The target is a DUF1508 domain-containing protein, and the binder is a nanobody set against a patch of its strands and adjoining loops.

Target sequence: MSGCYEISKAKDDQFRFVLKAGNGEIILTSELYKAKASAQTGISSVQKNSLDDSKFDRLEAKNGKAYFNLKAANHQIIGTSQMYASVASRDNGIESVKKNGPTENIKDLTHVES

Starting nanobody: EVQLVESGGGLVQAGGSLRLSCAASGSISNFIELGWYRQAPGKQRVVVASIFIGFPPDYSNSVKGRFTISRDNAKNTVYLQMNSLKPEDTAVYYCWLFLSGGREYWGQGTQVTVSS

Predicted starting complex, target first:
């Protein structure tokens, strides 16, 4: 198993998760959730939707860098990538999310001050 | 909607120091990237320092060893400590923030002037 989700509590009492590739690189970052259970549901949504290419929006930020969003079936954004210098690097990031997204490896950091 | 307000700019002698602050009106805990850009008179806005989530800070070659970016998530504030300032550092400095969901914000800028 190469990928891992990490769920954590922000200092504003909201929750978020990241998906890491096997090398420890953060490849997807969630929105903020008011409840831990909502963040856990978000992880399940990424596990399900990361296998479906049609759920990835390929985008460009105002600073010119490429990124992507992963969407749920209801079109809500469930995660956003890092920013990439090229479309090629961004597309490799999508493949990494497809590879790592199905992982059942979840690390709960909500007891650790960030 | 997040607003970014920079402060801490001003006039300083070469070799001096300044600390810039960027206060965000909302949480920055879900940042993907944040940082500082600058725009010198007649030039394009360029990156000075940035932080990617999960990575150490990154700096342009012209400021490495002299500038330090940091943040305080509890205060939703980003900082730029600028030491050993040179006249070439004279510019308007902008705070920039990219949050999950593809939301991107720029501050209004703060002037830094370094006299020789």
């Amino acid at each position: 198993m190469s990928g891992c989700y990490e769920i954590s509590k922000a200092k504003d009492d909201q929750f978020r998760f990241v998906l890491k590739a096997g090398n420890g690189e953060i490849i997807l970052t969630s929105e903020l959730y008011k409840a831990k259970a909502s963040a856990q549901t978000g992880i399940s949504s990424v596990q399900k939707n990361s296998l479906d290419d049609s759920k990835f929006d390929r985008l460009e930020a105002k600073n010119g860098k490429a990124y992507f969003n992963l969407k749920a079936a209801n079109h809500q954004i469930i995660g956003t990538s890092q920013m990439y210098a090229s479309v090629a690097s961004r597309d490799n990031g999508i493949e990494s999310v497809k590879k790592n997204g199905p992982t059942e490896n979840i690390k709960d950091l909500t007891h650790v001050e960030s | 909607e997040v607003q970014l307000v920079e402060s801490g700019g001003g006039l300083v002698q070469a070799g001096g120091s300044l600390r810039l602050s960027c206060a965000a009106s909302g949480s920055i805990s879900n940042f993907i990237e944040l940082g500082w850009y600058r725009q010198a008179p007649g030039k394009q806005r360029v990156v000075v320092a940035s932080i990617f989530i999960g990575f150490p800070p990154d700096y342009s070659n012209s400021v490495k060893g002299r500038f330090t970016i940091s943040r305080d998530n509890a205060k939703n504030t980003v900082y730029l400590q600028m030491n050993s300032l040179k006249p070439e550092d004279t510019a308007v400095y902008y705070c920039w923030l990219f949050l999950s969901g593809g939301r991107e914000y720029w501050g209004q800028g703060t002037q830094v002037t370094v006299s020789s």

Numbering is sequential along each chain and follows no antibody scheme. All structures and outcomes here are computed predictions, not experimental measurements.

The site offers nonpolar surface at target I26, L32, Y67 and M83, hydrogen-bonding groups around T29 and T80, and charges at E31 and K65. Each variant makes one change to the baseline, the best nanobody so far.

## Variant 1: G101H

The change is G to H at position 101 in CDR3, where the glycine backbone hydrogen-bonds to target T80. Checked in silico, it looks like a downgrade. No reliable pose emerges; the loop may need glycine's small size or flexibility to approach the target.

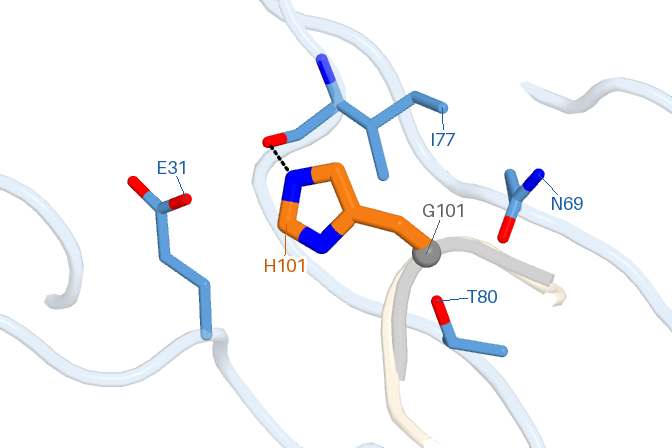
G101H, with the old residue in gray, the new in orange, and target E31, N69, I77 and T80 in blue. Dashes in these pictures mark polar contacts in a single prediction; only those that persist from model to model count as bonds in the text.

## Variant 2: E104T

E to T at position 104 replaces a CDR3 glutamate that lies against target A61 and K62 and hydrogen-bonds to the K62 backbone. The variant is predicted to lose much of its affinity. Its placement is uncertain, but threonine is probably too short to reach that backbone.

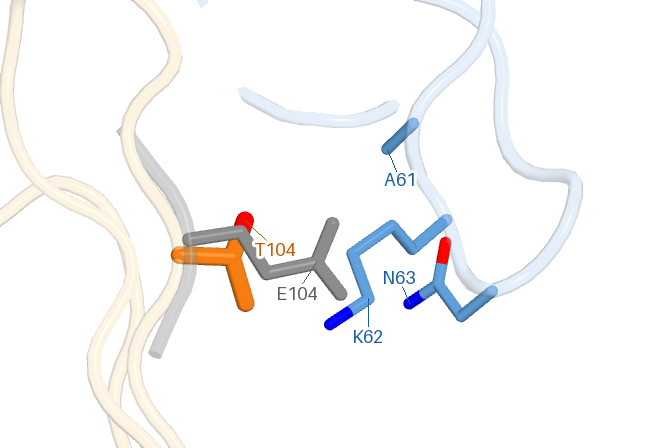
E104T beside target A61, K62 and N63.

## Variant 3: F98R

F to R at position 98 replaces a CDR3 ring resting on target Y67, T80 and M83. In the model, this is a major setback for binding. No convincing complex forms, plausibly because a charge lands on a largely nonpolar patch.

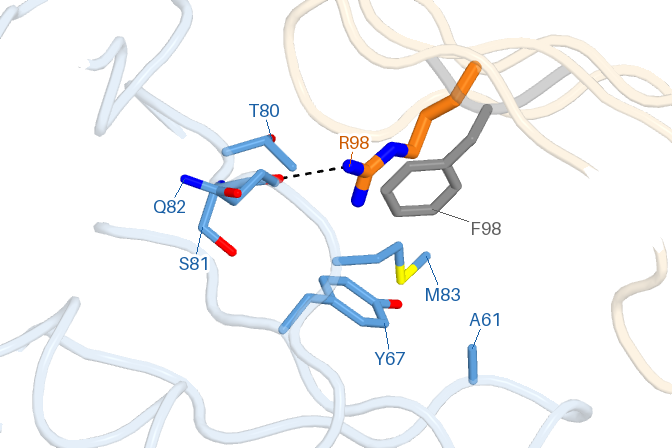
F98R with target A61, Y67, T80 and M83.

## Variant 4: R103H

R to H at position 103 alters a CDR3 residue that forms a salt bridge with target E31. There is reason to expect neither stronger nor weaker binding, and the baseline stays. Histidine only grazes E31, while binder Y37 gains a hydrogen bond to target N63. Either the bridge matters little or the new bond offsets its loss.

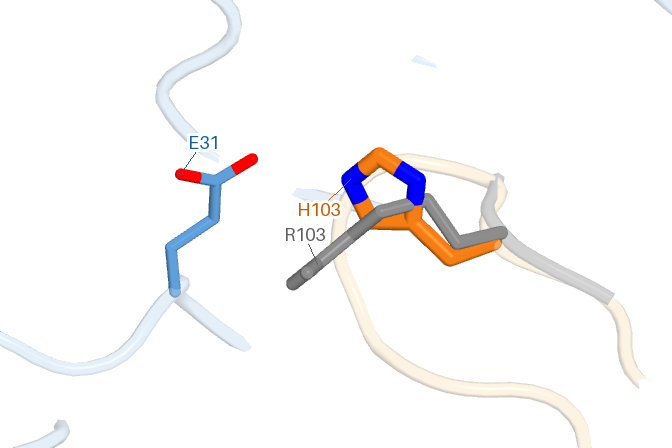
R103H beside target E31.

## Variant 5: D58E

D to E at position 58 lengthens a CDR2 residue with no consistent target contact. In silico this looks like an upgrade, and it becomes the baseline. Glutamate makes no lasting contact either. Elsewhere, binder Y37 gains a hydrogen bond to target N63, and binder W96 leaves target M83. The effect may be indirect; these contacts do not clearly explain it.

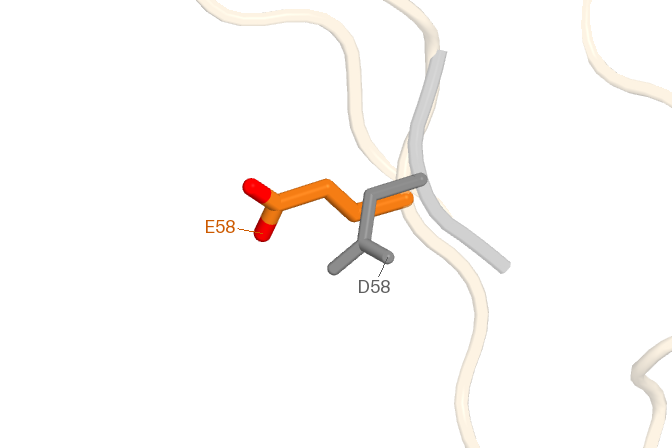
D58E, with no target residue near enough to draw.

## Variant 6: I32V

I to V at position 32 trims a CDR1 side chain lying across target T80, S81 and Q82. The variant is expected to lose affinity. Valine keeps T80 and Q82 but loses S81, although binder F52 and W96 pick up target M83. The missing carbon probably helps fill this surface.

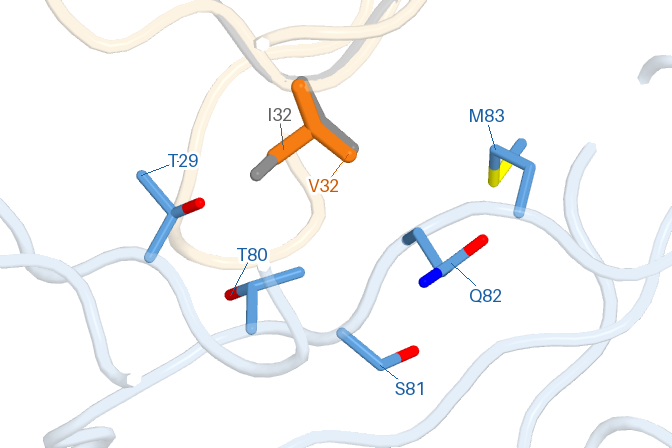
I32V with target T29, T80, S81, Q82 and M83.

## Variant 7: G102R

G to R at position 102 replaces a CDR3 glycine that brushes target Y67, N69 and T80. Introduced here, arginine is a large predicted setback. The complex is poorly defined, suggesting that the loop cannot accommodate a long, charged side chain.

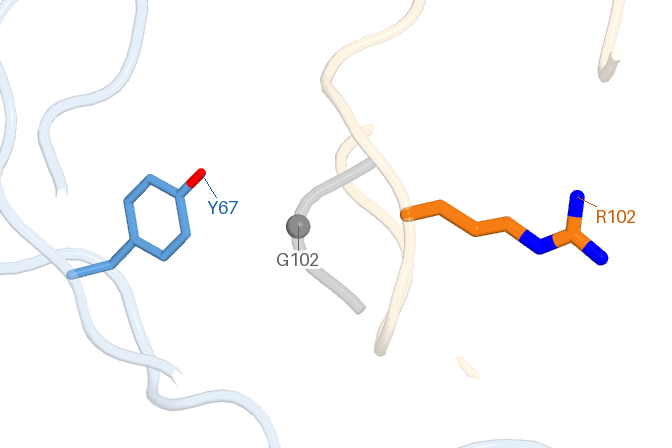
G102R beside target Y67.

## Variant 8: I32L

I to L at position 32 moves the branch point of the side chain covering target T80, S81 and Q82. We can expect weaker binding. Leucine touches target T29 and T80 instead, and binder W96 regains target M83. Since the volume is unchanged, shape seems to matter as well as size.

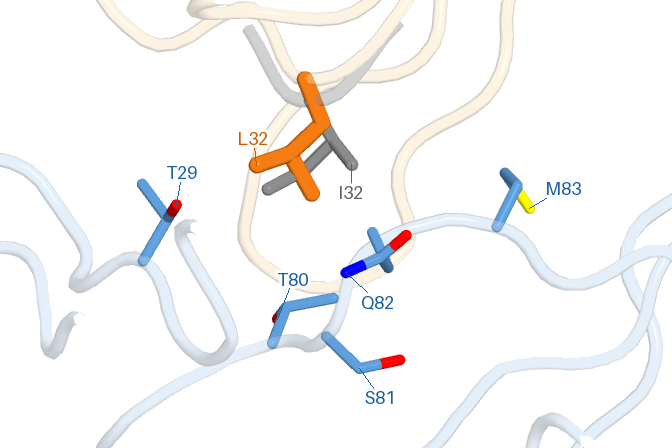
I32L with target T29, T80, S81, Q82 and M83.

## Variant 9: F52Y

F to Y at position 52 adds a hydroxyl to a CDR2 ring that sits on target Q82. Computationally it looks like a wash, so it is not kept. Tyrosine trades that packing for a hydrogen bond to target K65, apparently an even exchange.

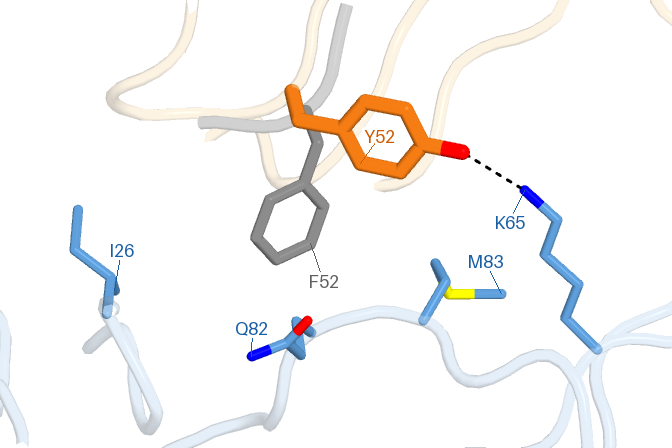
F52Y with target I26, K65, Q82 and M83.

## Variant 10: G54Y

G to Y at position 54 replaces a CDR2 glycine in glancing contact with target I26. Predicted affinity falls sharply. There is no dependable pose to inspect, but the ring may crowd the target or distort the loop.

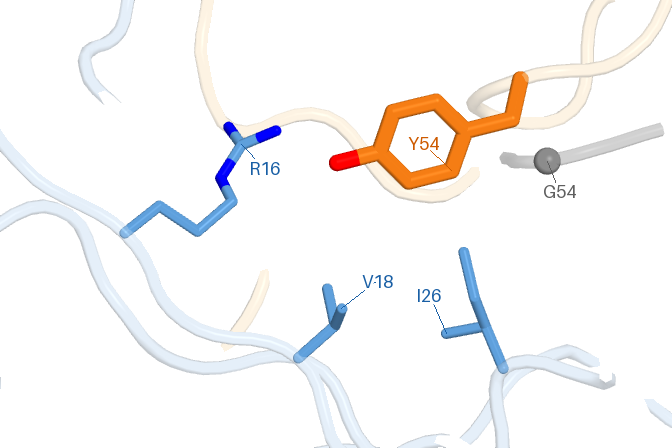
G54Y with target R16, V18 and I26.

## Variant 11: N30P

N to P at position 30 replaces a CDR1 asparagine that hydrogen-bonds to target E31 and leans on target L32. This is a severe setback for modelled binding. The nanobody finds no clear placement. Proline lacks asparagine's hydrogen-bond donors and restricts the backbone, and either could be responsible.

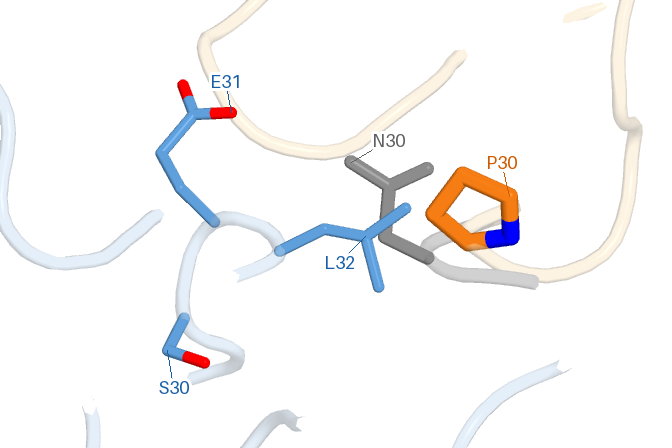
N30P beside target S30, E31 and L32.

## Variant 12: S27D

S to D at position 27 replaces a CDR1 serine hydrogen-bonded to target D12. Binding is expected to stay about the same, and serine is retained. Aspartate contacts target K11 and L32 and hydrogen-bonds to target Q14, while binder S29 reaches target A10. Repulsion from nearby target D12 may cancel these gains.

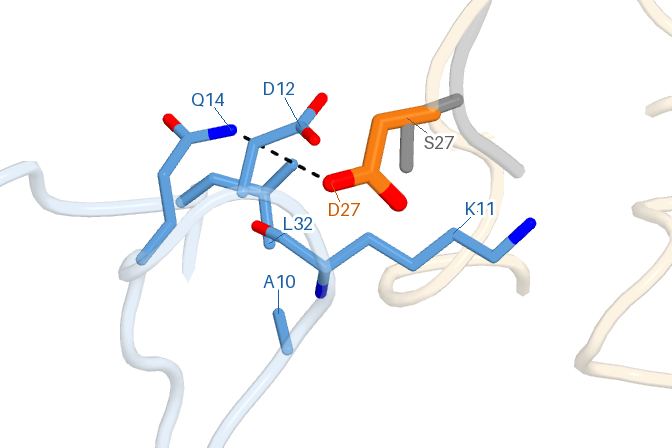
S27D with target A10, K11, D12, Q14 and L32.

## Variant 13: E104T

E to T at position 104 is now made on the baseline carrying E58, where E104 still meets target A61 and K62, including the K62 backbone. In silico it looks like a steep downgrade. The pose is again unresolved, supporting the idea that glutamate's reach matters in both backgrounds.

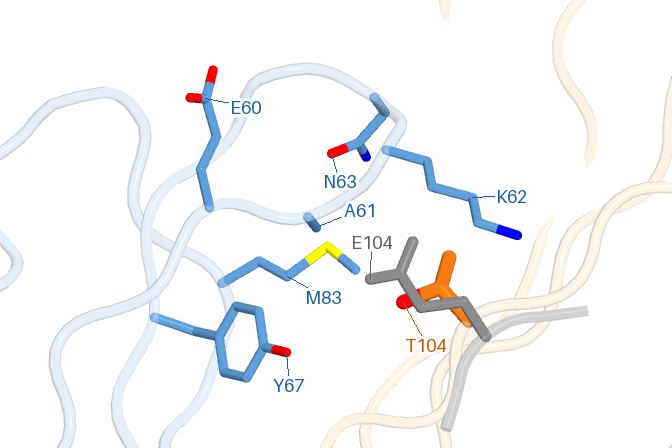
E104T with target E60, A61, K62, N63, Y67 and M83.

## Variant 14: I32W

I to W at position 32 puts an indole where isoleucine meets target T80, S81 and Q82. The variant is predicted to lose a great deal of affinity. It cannot be placed with confidence, and tryptophan is probably too bulky. Together with valine and leucine, this suggests a close fit around isoleucine.

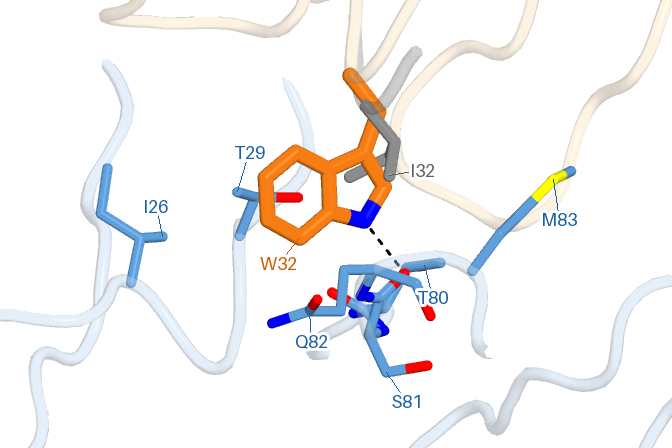
I32W with target I26, T29, T80, S81, Q82 and M83.

## Variant 15: F98L

F to L at position 98 swaps the ring against target Y67, T80 and M83 for an aliphatic side chain. The computed result is a major setback for binding, with no trustworthy pose. Since leucine and arginine both fare badly, the patch probably needs the broad, flat ring, and hydrophobicity alone seems insufficient.

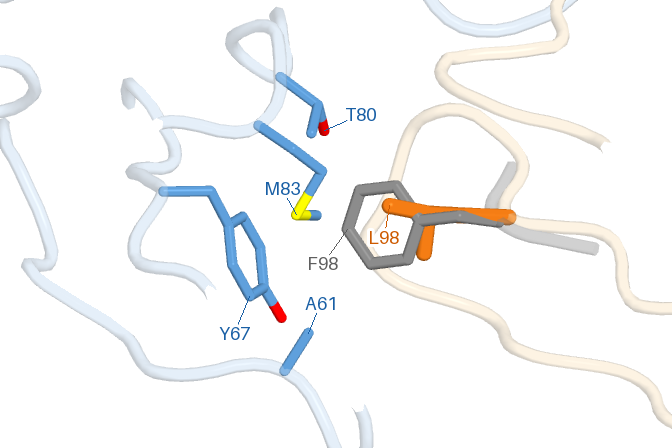
F98L with target A61, Y67, T80 and M83.

## Variant 16: I53V

I to V at position 53 shortens a CDR2 residue resting on target I26. There is reason to expect similar binding, so the baseline stands. Valine still reaches I26, which suggests that the extra carbon contributes little here.

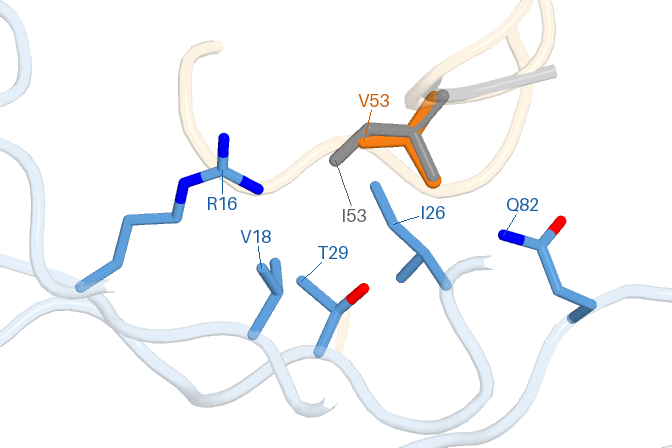
I53V with target R16, V18, I26, T29 and Q82.

## Variant 17: S100N

The change is S to N at position 100 in CDR3. Serine nestles against target T29 and hydrogen-bonds to target T80 and the backbone of target T29 and S30. Checked in silico, this looks like a large downgrade. No firm pose results; the larger amide probably cannot fit where the hydroxyl makes its bonds.

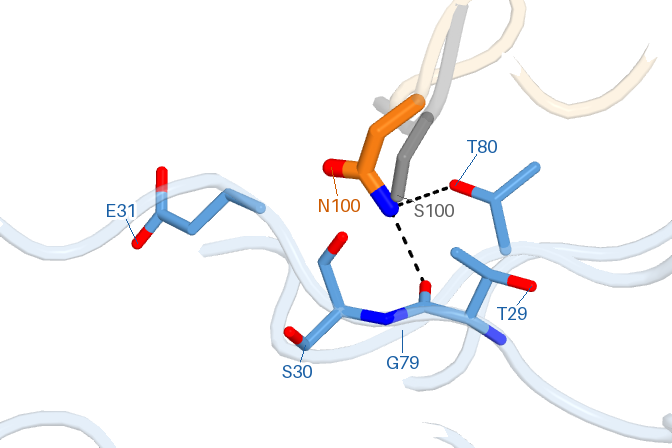
S100N with target T29, S30, E31, G79 and T80.

## Variant 18: S29P

S to P at position 29 replaces a CDR1 serine touching target L32. The variant is expected to bind far more weakly. Its contacts cannot be read reliably, but proline may force CDR1 out of its binding shape.

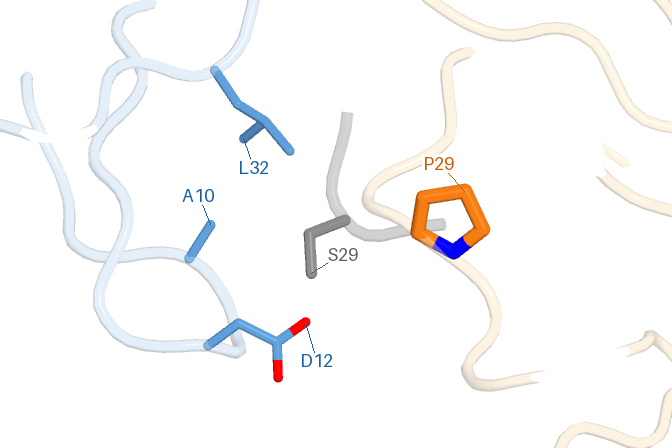
S29P with target A10, D12 and L32.

## Variant 19: F52R

F to R at position 52 replaces the ring on target Q82 with a flexible, charged side chain. This is a large predicted improvement for binding, and it becomes the baseline. Arginine itself only skims Q82, but the backbone of binder I53 now hydrogen-bonds to that residue. Binder W96 regains target M83, binder F98 trades target T80 for A61, and binder E104 loses A61.

Removing the ring, which tyrosine retains, may let CDR2 settle against Q82. Arginine forms no salt bridge with the target, so the contacts do not point to its charge as the cause.

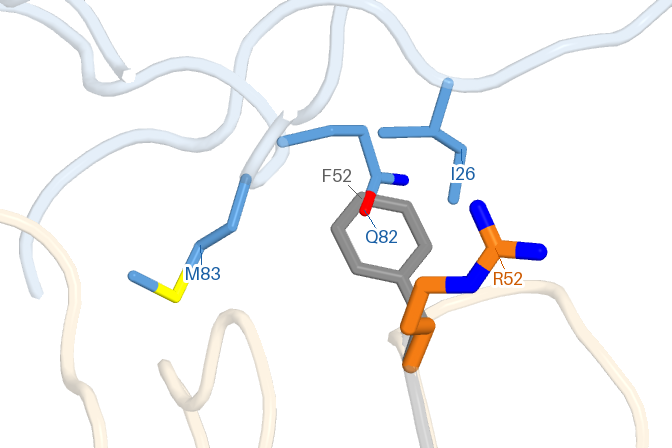
F52R with target I26, Q82 and M83.

## The best design

The best design carries D to E at position 58 and F to R at position 52. It is predicted to bind far better than the start, with a confidently modelled interface.

Final nanobody: EVQLVESGGGLVQAGGSLRLSCAASGSISNFIELGWYRQAPGKQRVVVASIRIGFPPEYSNSVKGRFTISRDNAKNTVYLQMNSLKPEDTAVYYCWLFLSGGREYWGQGTQVTVSS

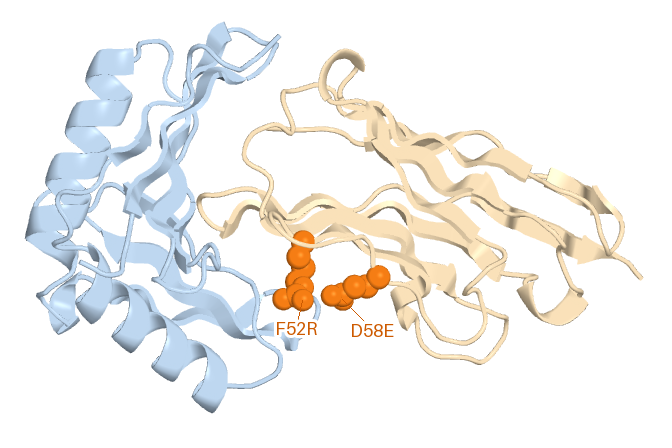
The final complex, with the target pale blue, the binder pale orange, and the changed side chains R52 and E58 as orange spheres.

## What this target wants

The predictions favor a closely fitted CDR3. That means an aromatic F98 against target Y67 and M83, a small hydroxyl at S100 bonding to target T29, S30 and T80, and E104 reaching the backbone of target K62. In CDR1, isoleucine at position 32 suits the surface around target T80 and Q82 better than valine, leucine or tryptophan. Binder E33 pairs with target K65, though its importance is untested.

In CDR2, the predictions favor arginine over phenylalanine or tyrosine at position 52, and glutamate over aspartate at 58, both apparently acting indirectly. Binder positions 27, 53 and 103 tolerate the changes tried without benefiting. The changes to avoid are bulky residues at binder glycines 54, 101 and 102, and proline at binder positions 29 and 30.